# Shaping a nanobody against a DUF4180 domain-containing protein

The target, a DUF4180 domain-containing protein from Eubacteriales: MQSQIINKIPIVRSLESHITSGPAAMDVIASLRYETGASAVVLYKDCLDESFFRLSSKLAGEVLQKFVNYKMRLAIVGDFSHYTSKPLRDFICESNKGSQVGFWHTEEEALAWLNR

The starting nanobody: QGQLVESGGGLVQPGGSLRLSCADAGSAFSGSYMAWYRQAPGKERELVARIGPSGSANYADFVKGRFTISRDNAKSTLYLQMNSLKPEDTAMYYCARLTLLSSRRPDYWGQGTRVTVSA

A model of the two together, with the target as the first chain:
């Protein structure tokens, strides 16, 4: 079976303003598409407002719906080990089994997951 | 390479208003983050406001609701509505195009429009 090389995937290590809403996420997606033509991205955890990781805020649903709707696969890089919320831990675990959104500790893991 | 041309600056009394415009003759406007910066004599340029391609806006703390950034993608034009102007707002005002992947540093600037706020 022949492996397929995926085009360069943009890596966003920081943003001047955190993603705090669905519209902010939509602007990031639109800008990435325009600048690179990519359909996948690596975002560092710090690009997201911390309320993203509190599921009751509904920010994660809002933001991730934009990524789904605009067909942009997302890998989030960061340290998730300090989160104790069971709903969040379960969501991370189940997301990593799929192909749309993943949570990884390193850029290398994130890129490998996006390229599978 | 685009060209950014600012206009709308001038002399105004404290408490007054001005509307700045920035026309982009280049092809990159509608997909780019855009920003207004300002520079007072002898000081560093500082961010005033930025706006994403779909209109999500962010403001420097000193703006405190006095300024509104907006864009018209059909006209490739960026705006800054400045209300309740103070002498501290006296500066050259610059339009800038930002790239997301370069840590949002401006990749080019206009020549600026001068705003002077004095009694």
């Amino acid at each position: 079976m022949q492996s397929q090389i995926i085009n360069k995937i943009p890596i966003v290590r920081s943003l001047e303003s955190h993603i705090t809403s669905g519209p902010a996420a939509m602007d990031v997606i639109a800008s990435l598409r325009y600048e690179t033509g990519a359909s996948a991205v690596v975002l560092y955890k710090d690009c997201l407002d911390e309320s993203f990781f509190r599921l009751s805020s509904k920010l994660a649903g809002e933001v991730l719906q934009k990524f789904v709707n605009y067909k942009m696969r997302l890998a989030i890089v960061g340290d998730f080990s300090h989160y104790t919320s069971k709903p969040l831990r379960d969501f991370i675990c189940e997301s990593n089994k799929g192909s749309q959104v993943g949570f990884w500790h390193t850029e290398e893991e994130a890129l490998a997951w996006l390229n599978r | 390479q685009g060209q950014l041309v600012e206009s709308g600056g001038g002399l105004v009394q404290p408490g007054g208003s001005l509307r700045l415009s920035c026309a982009d003759a280049g092809s990159a406007f509608s997909g780019s983050y855009m920003a207004w910066y300002r520079q007072a004599p002898g000081k560093e340029r500082e961010l005033v406001a930025r706006i994403g391609p779909s209109g999500s806006a962010n403001y420097a703390d000193f703006v405190k609701g006095r300024f509104t950034i907006s864009r018209d993608n059909a006209k490739s034009t960026l705006y800054l509505q400045m209300n309740s102007l103070k002498p501290e707002d006296t500066a050259m005002y610059y339009c800038a195009r930002l790239t997301l992947l370069s840590s949002r540093r401006p990749d080019y600037w206009g020549q600026g429009t001068r705003v002077t706020v004095s009694a």

The site combines a helical surface of the target (Pro23, Ala24, Asp27, Val28, Ala30, Ser31, Leu32, Tyr34, Glu35, Thr36) with loop residues (Pro10, Val12, Ser14, Leu15, Glu16, Ser17). Numbering runs sequentially along each chain and follows no antibody scheme. Below, residues belong to the nanobody unless marked as the target's.

Nothing here is measured; every structure and outcome is a prediction. Each mutant is made from, and compared with, the working design, meaning the best so far. At first this is the starting nanobody, which cannot be placed reliably on the target.

## The CDR loops and the helical surface

What does Gly31→Val/Gly55→Tyr do to the starting nanobody?

It makes a poorer predicted binder. The mutations add bulk to CDR1 and CDR2, but neither version has a dependable binding mode, so contacts cannot explain the difference.

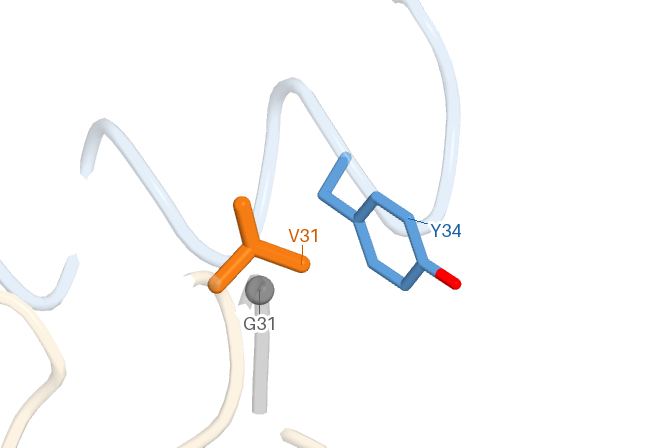
Gly31→Val near target Tyr34, with the old side chain gray, the new one orange and target residues blue. Only one of the repeated predictions is pictured each time, with dashes for its possible hydrogen bonds; some don't hold up in repeat predictions, and the text doesn't count them.

How does Thr99→Ser, in CDR3, fare?

The calculation favors it, and it becomes the working design. The nanobody now takes a defined position, with Ser99 hydrogen-bonded to target Glu35. Serine keeps threonine's hydroxyl without its methyl group, which may let it approach the carboxylate more easily.

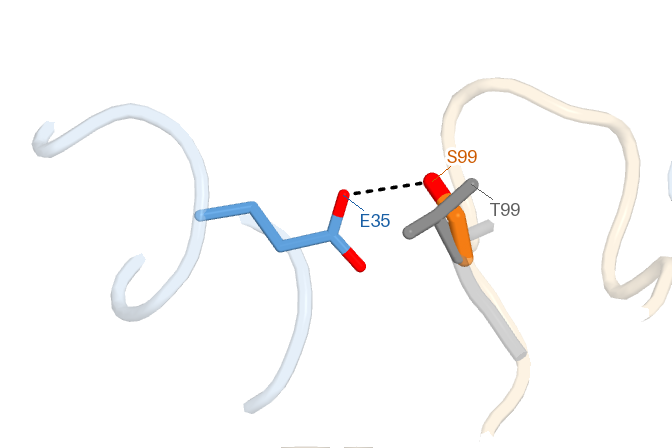
Thr99→Ser beside target Glu35.

What follows from Ser54→Gly in CDR2?

The mutant is a better predicted binder and is carried forward. Ser54 hydrogen-bonds to target Asp27 through both side chain and backbone, whereas Gly54 keeps only the backbone bond. The hydroxyl therefore seems dispensable, and glycine's conformational freedom may help the loop turn around the aspartate.

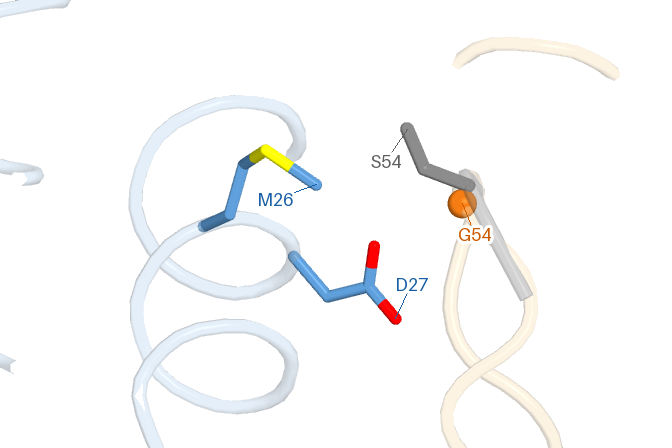
Ser54→Gly with target Met26 and Asp27.

And if the same loop receives Pro53→Val/Gly54→Phe?

This pair is disfavored. Val53 replaces proline's packing against target Asp27 with a backbone hydrogen bond, while Phe54 keeps its own backbone bond and lies against target Met26, Asp27 and Ala30. Gly31 gains a backbone bond to target Ser31, but Gly55 loses its bond to target Asp27, and Ala28 draws back from target Tyr34. The added contact apparently does not make up for an altered turn.

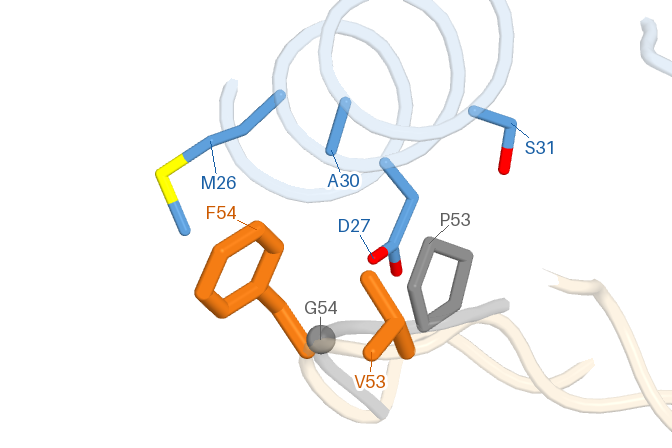
Pro53→Val/Gly54→Phe with target Met26, Asp27, Ala30 and Ser31.

What is the effect of Ser32→Gly/Pro53→Ala?

Predicted binding is far poorer. Position 32 only grazes the target in either form, but Ala53 scarcely reaches target Asp27, against which proline rests. Hydrogen bonds from Gly55 to target Asp27 and from Asn58 to target Ser17 also disappear. Proline's ring may brace CDR2, although neither mutant that removes it does so in isolation.

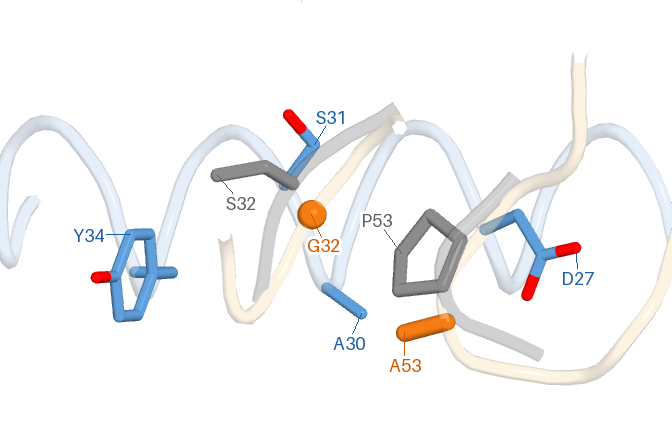
Ser32→Gly/Pro53→Ala with target Asp27, Ala30, Ser31 and Tyr34.

## CDR3 and the target's loop

How does the calculation treat Leu100→Ser/Arg104→His?

It strongly disfavors the pair. In the working design, Leu100 nestles against target Leu15, Val28 and Leu32 and bonds through its backbone to target Glu35, while Arg104 leans on target Glu16. The mutant has no reliable placement at all. A small polar serine would cover that hydrophobic patch poorly, though the histidine may contribute too.

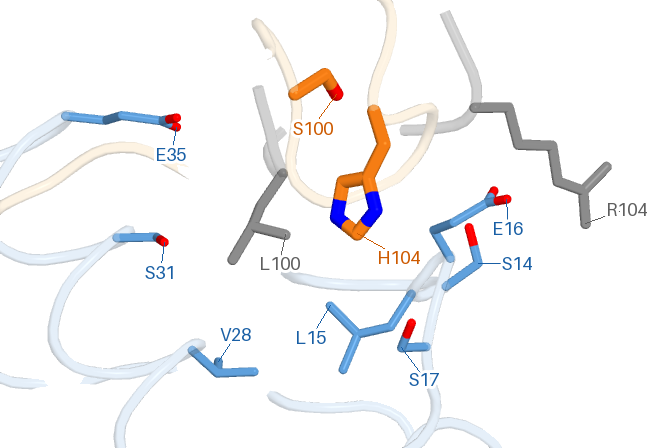
Leu100→Ser/Arg104→His with target residues including Leu15, Glu16, Val28 and Glu35.

What about Arg104→Gly/Arg105→Lys?

This is a far better predicted binder, and both mutations are kept. Gly104 only brushes target Leu15 and Glu16, while Lys105 settles against that glutamate, where Arg105 had no lasting contact. Ser103 gains a hydrogen bond to the backbone of target Ser14, Tyr33 meets target Val28, and Arg50 meets target Ser17. Glycine may let CDR3 reseat itself while lysine keeps a positive charge near the acid, but their shares cannot be separated.

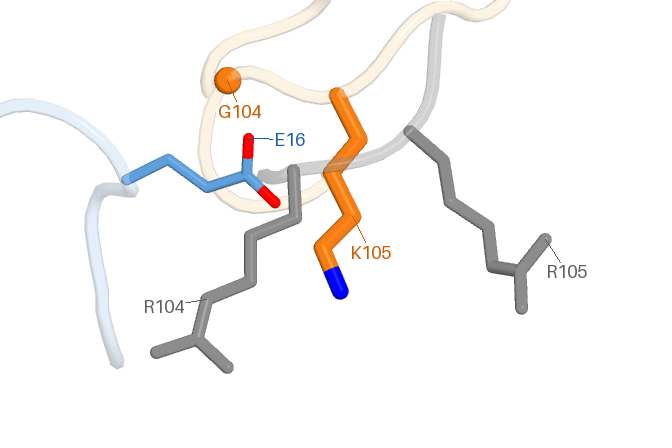
Arg104→Gly/Arg105→Lys near target Glu16, with the old binder laid onto the new pose.

## Around target Ser31 to Thr36

Where does Ala28→Ser, in CDR1, leave the design?

Predicted binding is about the same, so the working design keeps alanine. Serine turns a glancing contact with target Tyr34 into a closer one, and Tyr33 gains a hydrogen bond to the backbone of target Val28. These additions bring no evident advantage.

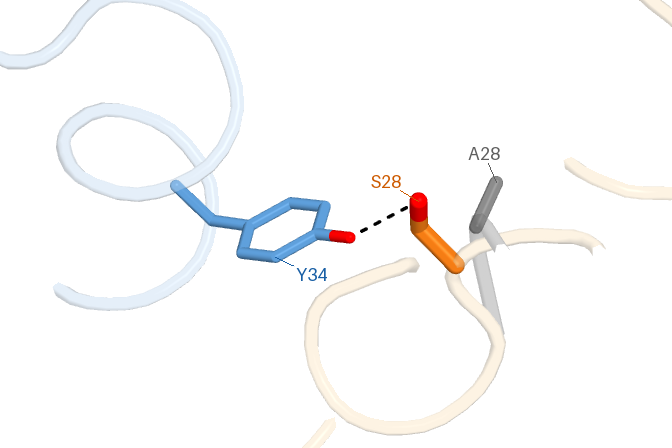
Ala28→Ser beside target Tyr34.

What happens with Leu101→Phe in CDR3?

The mutation is heavily disfavored. Leucine rests on target Thr36, whereas phenylalanine also spreads over target Pro10, Leu32 and Glu35. Tyr33 gains its bond to target Val28, but the bonds from Gly55 to target Asp27 and Ser103 to the backbone of target Ser14 are lost. Accommodating the ring plausibly shifts the nanobody at the expense of contacts elsewhere.

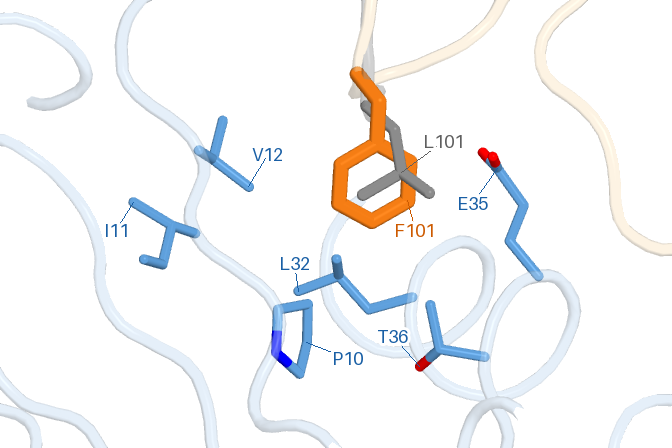
Leu101→Phe with target residues including Pro10, Leu32, Glu35 and Thr36.

How does Gly31→Ile/Gly52→Asn compare with the working design?

It comes out a much poorer predicted binder. Beforehand, the Gly31 backbone in CDR1 bonds to target Ser31, and Gly52 in CDR2 skims target Asp27. Afterward, no trustworthy arrangement emerges. One or both positions may lack room for a side chain or need glycine's backbone angles.

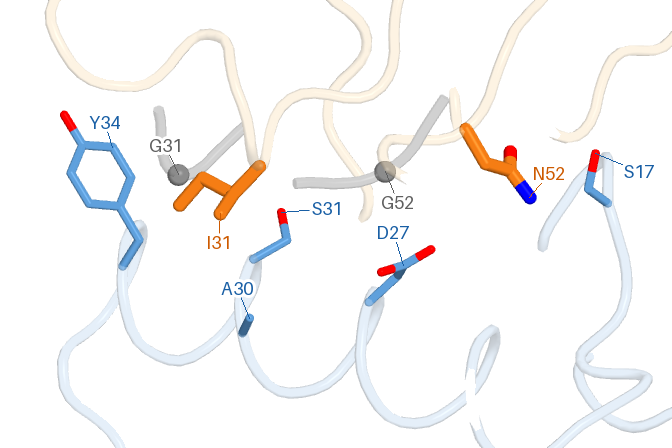
Gly31→Ile/Gly52→Asn with target Ser17, Asp27, Ala30, Ser31 and Tyr34.

## The flanks of CDR2 and the neighboring loops

What does Asn58→His do in CDR2?

The calculation disfavors it by a wide margin. Histidine preserves asparagine's hydrogen bond to target Ser17 and adds packing there. In CDR3, however, Ser103 loses its bond to the backbone of target Ser14, and Lys105 leaves target Glu16. The larger ring may disturb how both CDRs share this short target loop.

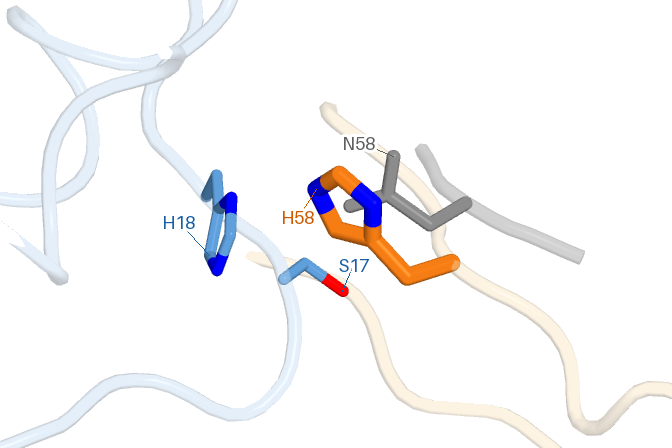
Asn58→His with target Ser17 and His18.

And Asn58→Leu/Leu101→Tyr?

Predicted binding falls sharply. With the nanobody no longer reliably placed, the former contacts with target Ser17 and Thr36 cannot be followed. Leucine's side chain cannot hydrogen-bond as asparagine's does, and tyrosine may share phenylalanine's difficulty at position 101. Either could be responsible.

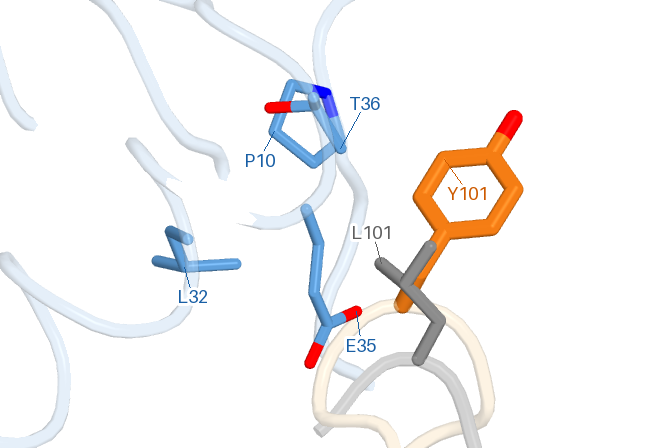
Leu101→Tyr with target Pro10, Leu32, Glu35 and Thr36.

What comes of Ala28→Ser/Ser56→Thr?

The result is a far poorer predicted binder. Thr56 retains serine's backbone and side-chain bonds to target Asp27 and also reaches target Ala24, while Ser28 and Tyr33 behave as in the single Ala28→Ser mutant. Yet Gly55 lets go of target Asp27, and Lys105 of target Glu16. Since Ala28→Ser alone is neutral, suspicion falls on threonine, whose methyl group may crowd the turn.

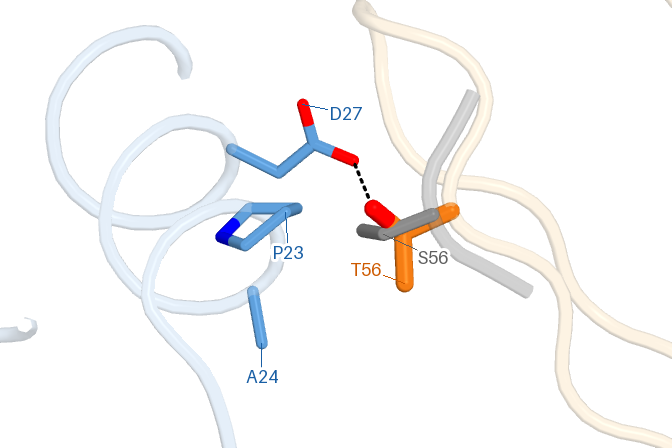
Ser56→Thr with target Pro23, Ala24 and Asp27.

## The two sides of CDR3

How does the design respond to Ser99→Tyr/Ser103→Gln?

This mutant is strongly disfavored. Tyr99 lies against target Glu35 without serine's hydrogen bond. Ser103 bonds to target Ser14 and pairs backbone to backbone with target Glu16, whereas Gln103 hardly contacts either. Leu100 and Leu101 newly reach target Val12 and Pro10, respectively, and Tyr33 trades packing for a hydrogen bond at target Val28, but Arg50 and Pro53 lose contacts. Short hydroxyl side chains seem to suit these close polar partners better.

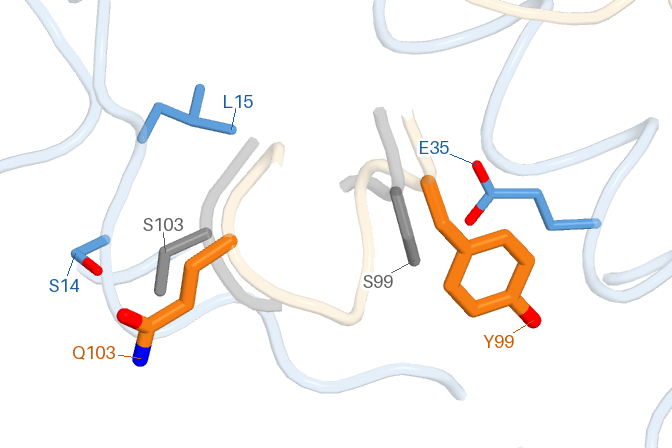
Ser99→Tyr/Ser103→Gln with target Ser14, Leu15 and Glu35.

What is predicted for Ala28→Ser/Leu98→Glu?

The calculation favors it, and both mutations enter the working design. Ser28 again moves closer to target Tyr34, and Tyr33 bonds to the backbone of target Val28. At target Ser17, Arg50 switches from packing to hydrogen bonding and Asn58 does the reverse; Arg50 also loses its salt bridge to target Glu16. The neutral result for Ala28→Ser points to Glu98, alone or together with Ser28. Position 98 has no steady contact with the target in either form, so the contacts leave the gain unexplained.

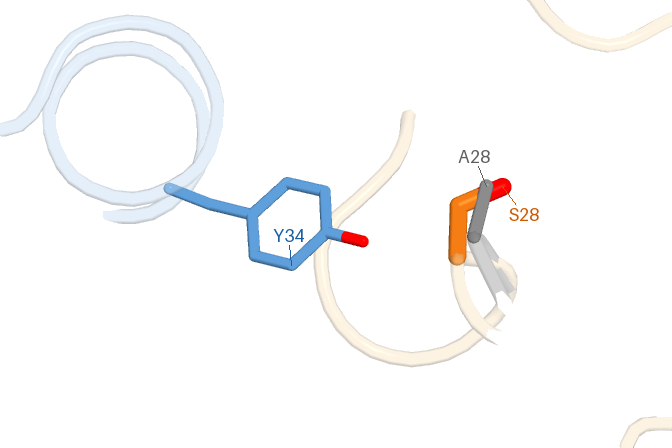
Ala28→Ser next to target Tyr34.

How does Gly54→Tyr/Lys105→Val turn out?

It is a much poorer predicted binder. Tyr54 keeps the backbone bond to target Asp27 and adds contact with target Met26 and Ala30, but Val105 gives up lysine's hold on target Glu16. Gly31, Gly55 and Ser103 also lose hydrogen bonds to the target. Both mutants with a ring at position 54 lose the Gly55 bond, which suggests a distorted turn, though each carries another mutation.

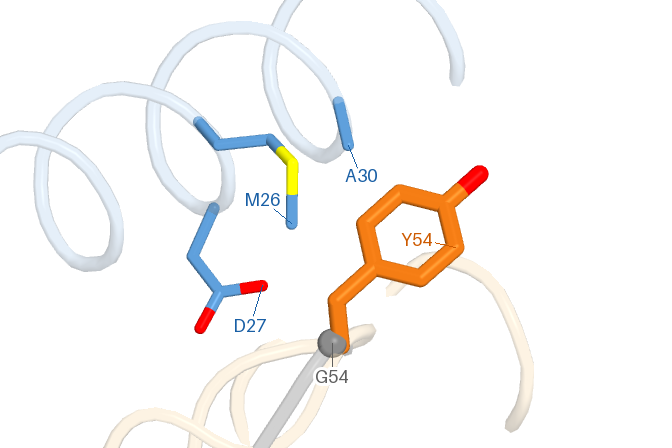
Gly54→Tyr with target Met26, Asp27 and Ala30.

## The whole interface

The best design carries Ala28→Ser/Ser54→Gly/Leu98→Glu/Thr99→Ser/Arg104→Gly/Arg105→Lys. It is a far better predicted binder than the start, with a confidently modelled interface.

Its sequence: QGQLVESGGGLVQPGGSLRLSCADAGSSFSGSYMAWYRQAPGKERELVARIGPGGSANYADFVKGRFTISRDNAKSTLYLQMNSLKPEDTAMYYCARESLLSSGKPDYWGQGTRVTVSA

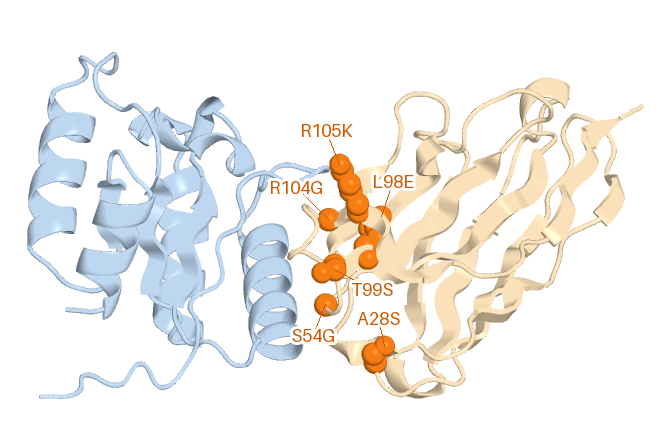
The final complex, with the target pale blue, the binder pale orange and side chains that differ from the start as orange spheres.

The predictions favor a compact CDR2 turn around target Asp27, with Pro53 resting against it, the backbones of Gly54, Gly55 and Ser56 bonding to it, and Ser56 adding its hydroxyl. Arg50 and Asn58 provide polar partners for target Ser17. In CDR1, Gly31 bonds to target Ser31, the Tyr33 ring lies along the helix, and either alanine or serine serves at position 28.

In CDR3, they favor small hydroxyl side chains at 99 and 103, facing target Glu35 and Ser14, with leucine at 100 over target Val28 and Leu32 and at 101 against target Thr36. Gly104 with Lys105 is preferred to a pair of arginines near target Glu16, and Glu98 appears to help indirectly.

They disfavor phenylalanine at 101, histidine at 58, and the combinations that replace Pro53 or Leu100 or enlarge the interface's glycines and serines. Against this target, a bulkier side chain often gains modelled contact locally while hydrogen bonds elsewhere give way.